Residue replacements in a minibinder against a Bacillaceae TIM barrel protein

The starting design is an 82-residue minibinder that sits against loops of its target, a xylose isomerase-like TIM barrel domain-containing protein from Bacillaceae. Every structure and effect described here is computed, and none is measured.

Target sequence: MSIRVGTAPDSWGIWFPDDPKQVSWQQCLNEMKEAGYKTLELGPWGYFPTDPIKLKEELSKRDLELIATTLMTDIVFINDFQLIYKTLDKILSLQCHFSSAKYLVLIDGMYTDLFTGDRIARKKLNDDEWNQMIANIKKIVDYVKARLDIQVVFHPHAETHVETEEEIERLLKDIDLDLCLDTGHHMYSGGDPITFIQKHKDRIKYLHLKDCNKSIREKIKENDWAFAQGVQSGVMCDPESGDVDFVQLTKTLERIQYAGEAVVEQDMYPAPADAPFKIAKQTLDYFKKIGLVE

Starting design: MEVRVVRSEEEAVEYAAELLRRHGKPVAIYQYSPDVFRVFHASAPGGSYYADLNPYLVLDPKDSRGDVPEDILRRWRELLRR

Predicted starting complex, target first:
Amino acid sequence: MSIRVGTAPDSWGIWFPDDPKQVSWQQCLNEMKEAGYKTLELGPWGYFPTDPIKLKEELSKRDLELIATTLMTDIVFINDFQLIYKTLDKILSLQCHFSSAKYLVLIDGMYTDLFTGDRIARKKLNDDEWNQMIANIKKIVDYVKARLDIQVVFHPHAETHVETEEEIERLLKDIDLDLCLDTGHHMYSGGDPITFIQKHKDRIKYLHLKDCNKSIREKIKENDWAFAQGVQSGVMCDPESGDVDFVQLTKTLERIQYAGEAVVEQDMYPAPADAPFKIAKQTLDYFKKIGLVE
Amino acid sequence: MEVRVVRSEEEAVEYAAELLRRHGKPVAIYQYSPDVFRVFHASAPGGSYYADLNPYLVLDPKDSRGDVPEDILRRWRELLRR
Repeated sequence: MSIRVGTAPDSWGIWFPDDPKQVSWQQCLNEMKEAGYKTLELGPWGYFPTDPIKLKEELSKRDLELIATTLMTDIVFINDFQLIYKTLDKILSLQCHFSSAKYLVLIDGMYTDLFTGDRIARKKLNDDEWNQMIANIKKIVDYVKARLDIQVVFHPHAETHVETEEEIERLLKDIDLDLCLDTGHHMYSGGDPITFIQKHKDRIKYLHLKDCNKSIREKIKENDWAFAQGVQSGVMCDPESGDVDFVQLTKTLERIQYAGEAVVEQDMYPAPADAPFKIAKQTLDYFKKIGLVE
Repeated sequence: MEVRVVRSEEEAVEYAAELLRRHGKPVAIYQYSPDVFRVFHASAPGGSYYADLNPYLVLDPKDSRGDVPEDILRRWRELLRR
């Protein structure tokens, strides 16, 4: 019938652990609680407290549960793959203290610079590079499985090497790995997230609920805007105001009996200090009205 | 935001020196690939992300008089070849 919907620090304009333009982690957690959310994804390492005792205390005070951690890393072109393991050690050392956190969301590195838009890596992988990506994802999954009883879910993402439906279909064929499907990035990359979720229901275990304004997406293409500029222009917009049909998504999730996790995640960097709370509360109210959330 | 992506080490060093002279703040050079460099202030948004991703070079203005010292470049090049 309905699903549990959490939130993420991205919806408060949080992209980095150490940016003075971002609200404090205390304000973010307080507002998550006040808006009515019960679960959250960790977001960028170092924004929320990294001491597991401290983080557990701060979440418990607010009746919040951690359901996932996040790793965005250059899977294909990283100079030293051991850096990925080093980062995983930090994340898993925290995550093992949270029995509710059953997922690690894995995201590939972008082929463009987030702020300048310059191409920084090959956009389309040749077959050898693709096979190397698959091998590297397998190494990450095996490393995590050897250490903690959690599931890695792969998050296809705009301006990464797995962004279009064609690329996602190839990934699903080439590796036994389930997805975190982001409805906003999926639409941003030319796909139909609702049809895709129905087609691949057995491979989707986690959702990022994100709206997308197709009209602004076309302006990004026309003007060759960097991703950060597109976000500032509102391409990842308030749920209900964009082109992702959340009413139809709700019906589709009921039909397939979706039992995975979900979070609202809106890219809003930088965010006006007082905007995220209003939007987060309105979004949860909207999802309740359409029957997505109880 | 003063960030530039450039296509050679020479361009990276030239822009890093310019930023050091203009602002007197630490400047970072991160290498995405053999021919692609990101030059920015170390305190800029996302700077800590690049610092964790070896190789990463931070140029402190107290160690430079508006230029990048050659011995620092030599050490950085050695790290990149590993």

The binder's Met1, Val3 and Val5 lie along the target's Phe115, Thr116, Asp113 and Asp118, while Arg7 hydrogen-bonds to the backbone of target Arg119. From the binder's strands, Tyr32 and Arg38 engage Asp113, and Tyr32 and Val36 rest on Ile120. Binder loop residues Pro45 and Ser48 reach the target's Phe16, Asp18 and Asp19. Each step is compared with the incumbent, the best design so far.

The first step replaces Val3 with Ala, Arg7 with Phe and Tyr32 with Phe, and predicted affinity falls sharply. No reliable pose emerges. Phenylalanine cannot reproduce the side-chain hydrogen bonds to target Asp113 and Arg119, and alanine offers Thr116 less surface, so any of these may contribute.

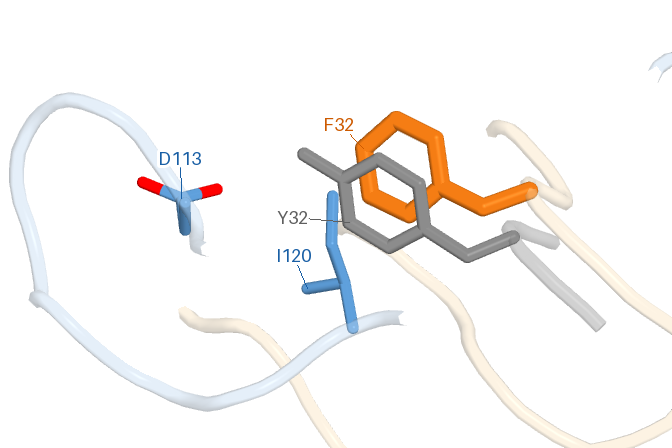
Tyr32 to Phe, laid onto the earlier pose near target Asp113 and Ile120, with the old side chain gray, the new one orange and target residues blue. The close-ups each come from a single predicted structure, whose polar contacts are dashed; a bond that most other predictions lack is treated as absent in the text.

Met1 to Phe, Gln31 to Ser and Gly46 to Arg together make binding far less likely, by the model, and leave the placement uncertain. Met1 covers target Phe115, whereas the other positions only graze the target. A rigid ring at the terminus or a less flexible loop could be responsible.

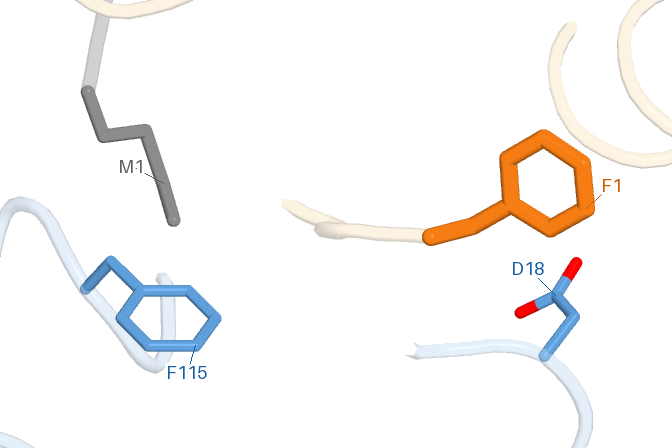
Met1 to Phe, overlaid on the earlier pose by target Asp18 and Phe115.

Met1 to Tyr with Val5 to Ser is predicted to weaken binding greatly. Again the pose is unresolved. Serine removes a strand-favoring side chain that lies against target Asp113 and Asp118, although the aromatic ring at position 1 is also suspect.

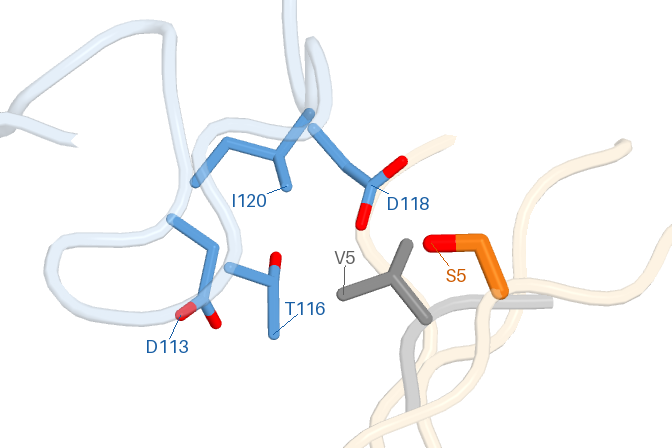
Val5 to Ser, overlaid on the earlier pose by target Asp113, Thr116, Asp118 and Ile120.

The next step, Tyr49 to Leu with Leu53 to Gly, is predicted to be very harmful. These binder loop residues only brush the target's Met72 and Leu83, respectively, so their contacts do not explain why a dependable pose is lost.

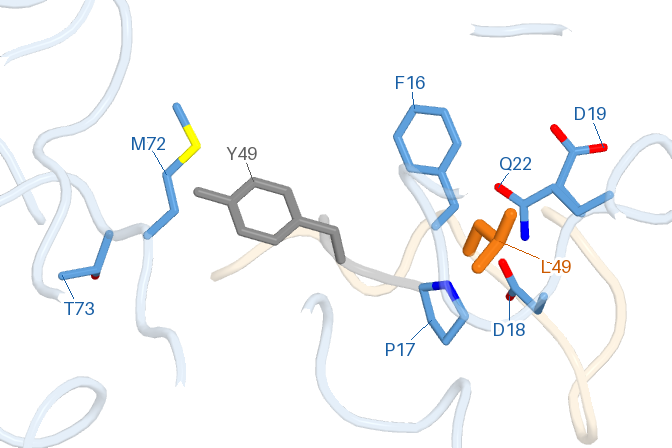
Tyr49 to Leu, overlaid on the earlier pose near target Phe16, Pro17, Asp18 and Met72.

When Leu53 to Gly is paired with Arg22 to Glu, predicted affinity drops steeply and no convincing complex forms. Arg22, in the binder's first helix, has no persistent target contact. The glycine shared with the previous step may loosen the loop, but it is never tested alone.

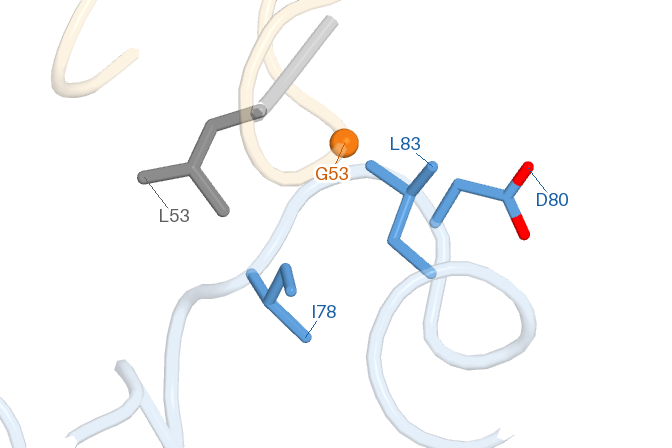
Leu53 to Gly, overlaid on the earlier pose near target Ile78, Asp80 and Leu83.

Val5 to Asp, Arg7 to Asp and Tyr49 to Leu leave the design much less likely to bind, by the model. No pose is trustworthy. The new carboxylates would approach target Asp113 and Asp118, making repulsion a plausible cause.

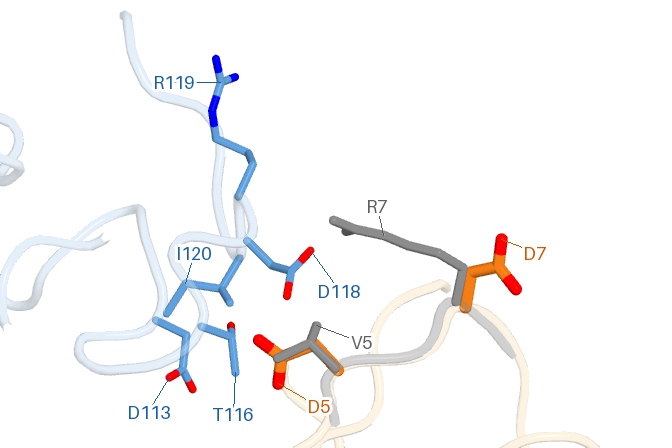
Val5 to Asp and Arg7 to Asp, overlaid on the earlier pose by target Asp113, Asp118 and Arg119.

With Gln31 to Arg and Phe40 to Gln, predicted affinity rises, and this design becomes the incumbent. Neither new strand residue holds a target contact, so the effect appears indirect. The pose shifts: binder Pro45 trades Asp19 for Phe115, Gly47 forms a backbone hydrogen bond with Leu114, and Tyr49 settles against Trp15.

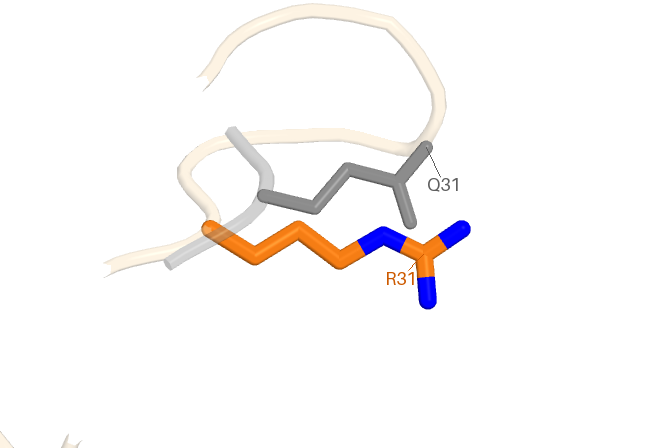
Gln31 to Arg, with no target residue close enough to draw.

On this background, Arg7 to Val, Tyr32 to Trp and Gly47 to Ser are predicted to weaken binding severely. The model cannot place the binder with confidence. Valine cannot donate arginine's hydrogen bond to target Arg119, tryptophan may fit poorly between Asp113 and Ile120, and serine may disturb the loop beside Leu114.

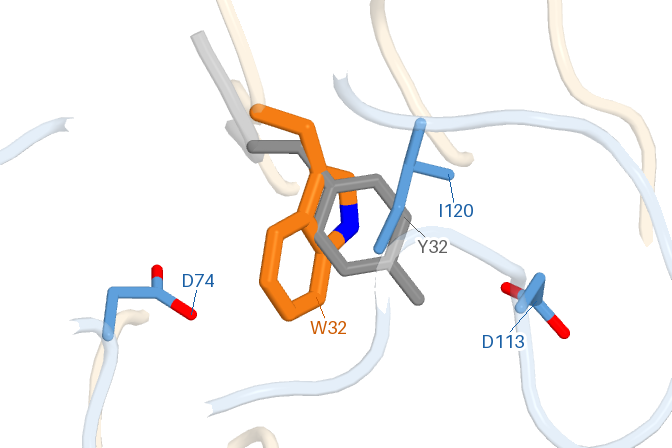
Tyr32 to Trp, overlaid on the earlier pose by target Asp74, Asp113 and Ile120.

Val5 to Leu and Tyr32 to His bring a large fall in predicted affinity. Leu5 keeps target Asp113 but loses Asp118. His32 still meets Ile120 but, being shorter than tyrosine, apparently cannot reach Asp113 for a hydrogen bond. Binder Arg7 also releases Arg119, suggesting that this edge depends on a close fit.

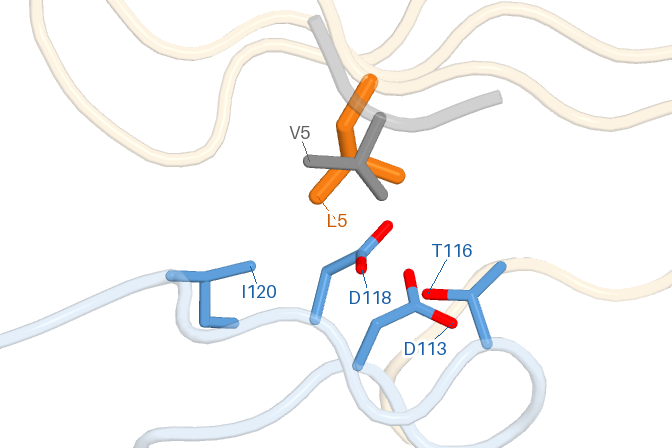
Val5 to Leu beside target Asp113, Thr116, Asp118 and Ile120.

Combining Val36 to Leu, Arg38 to Lys and Tyr49 to Arg is predicted to be harmful. Leu36 retains target Ile120, and Lys38 retains the Asp113 salt bridge. The incumbent's Tyr49 lies among Trp15, Phe16, Met72, Met110, Leu114 and Phe227 and hydrogen-bonds to His157. Arginine keeps that bond and pairs with Asp267, but gives up Met110 and Phe227. A charge may suit this largely nonpolar pocket poorly, though binder Arg7, Pro45 and Gly47 also lose contacts.

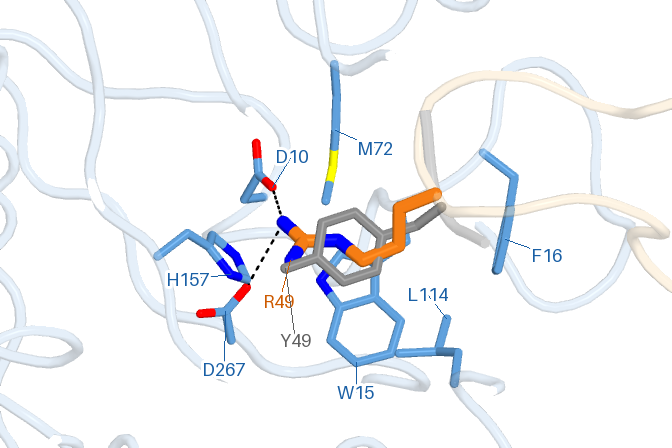
Tyr49 to Arg among target Trp15, Phe16, Met72, Leu114, His157 and Asp267.

Tyr49 to Met with Ala51 to Ser is predicted to strengthen binding, and both are carried forward. Met49 forgoes target His157, Phe16 and Met110 but stays against Trp15, Met72, Leu114 and Phe227, where its flexible nonpolar chain may fit more easily. Ser51 grazes Pro17 where alanine grazed Met72. Their contributions cannot be separated.

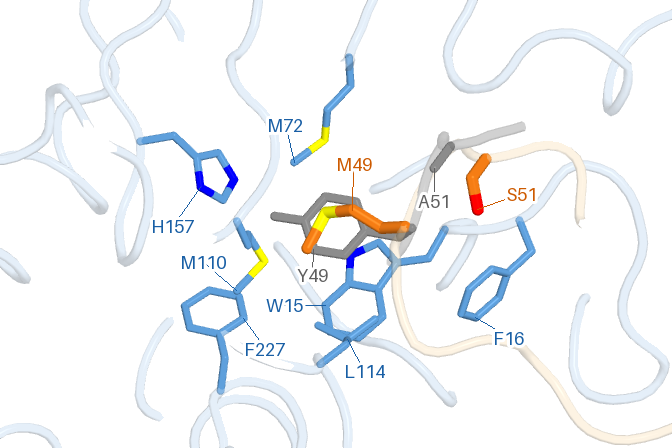
Tyr49 to Met and Ala51 to Ser, with target Trp15, Met72, Leu114 and Phe227.

Predicted affinity falls after Gly47 to Ala and Tyr50 to Phe. Phe50 preserves tyrosine's backbone hydrogen bond to target Trp15 and its packing against Gly43, Pro44, Thr70 and Met72, but without the hydroxyl it loses Asp10. Ala47 lets go of Leu114, and binder Met49 leaves Phe227. The missing Asp10 hydrogen bond is a plausible, though unisolated, cause.

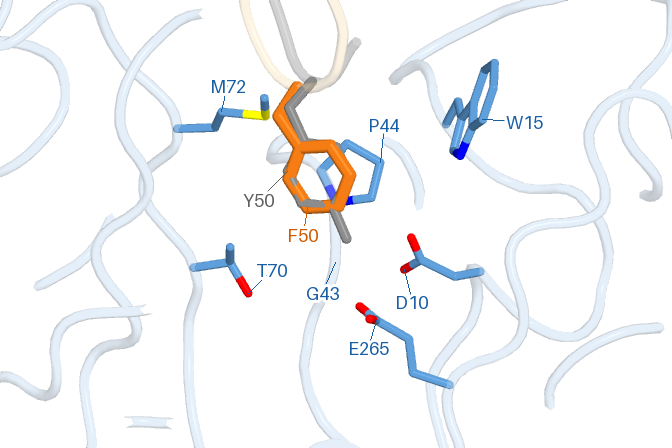
Tyr50 to Phe near target Asp10, Trp15, Gly43, Pro44, Thr70 and Met72.

Ser48 to Leu with Ser51 to Leu is predicted to be harmless but no real help, so the incumbent stands. Both serines are marginal at the interface. Leu48 reaches target Ile120 and Leu51 skims Met72 and Thr73, suggesting that extra nonpolar bulk here adds little.

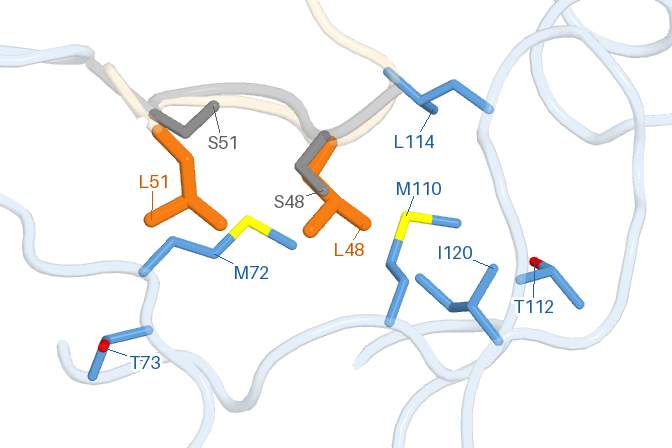
Ser48 to Leu and Ser51 to Leu near target Met72, Thr73 and Ile120.

Lys25 to Ser, Gly47 to Pro and Leu53 to Val make the design more likely to bind, by the model, and are retained. Positions 25 and 53 stay clear of the target. Pro47 loses the backbone hydrogen bond to Leu114 but may stiffen the loop usefully. Binder Ser51 gains a hydrogen bond to the Met72 backbone, Pro45 returns from Phe115 to Asp19, and Met49 leaves Phe227. The Leu114 bond and Phe227 contact thus seem dispensable.

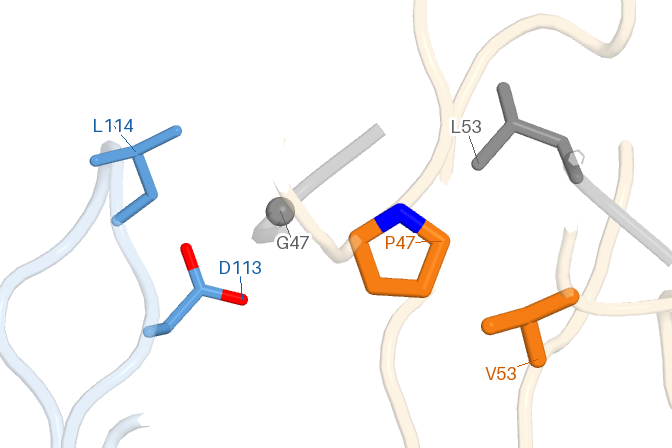
Gly47 to Pro and Leu53 to Val, with target Asp113 and Leu114.

This is the best design overall, with a confidently modelled interface and predicted binding far stronger than at the start. It carries Ser25, Arg31, Gln40, Pro47, Met49, Ser51 and Val53.

Final design: MEVRVVRSEEEAVEYAAELLRRHGSPVAIYRYSPDVFRVQHASAPGPSMYSDVNPYLVLDPKDSRGDVPEDILRRWRELLRR

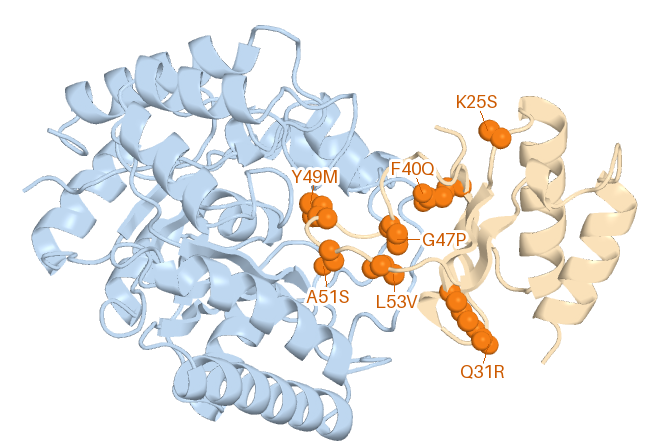
The final complex, with the target pale blue, the binder pale orange and side chains differing from the start as orange spheres.

The predictions favor two anchors, although no position was tested alone. Along the target loop from Asp113 to Ile120, they favor the binder's Met1, compact valines at 3 and 5, Arg7 for the Arg119 backbone, and tyrosine at 32 with a positive charge at 38 for Asp113. In the binder's own loop, they favor Pro45 against Phe16 and Asp19, proline at 47, flexible nonpolar Met49 among Trp15, Met72 and Leu114, the Tyr50 hydroxyl for Asp10, and Ser51 for the Met72 backbone. They argue against aromatics at position 1, acids at 5 and 7, substitutes for Tyr32, a charge at 49 and glycine at 53.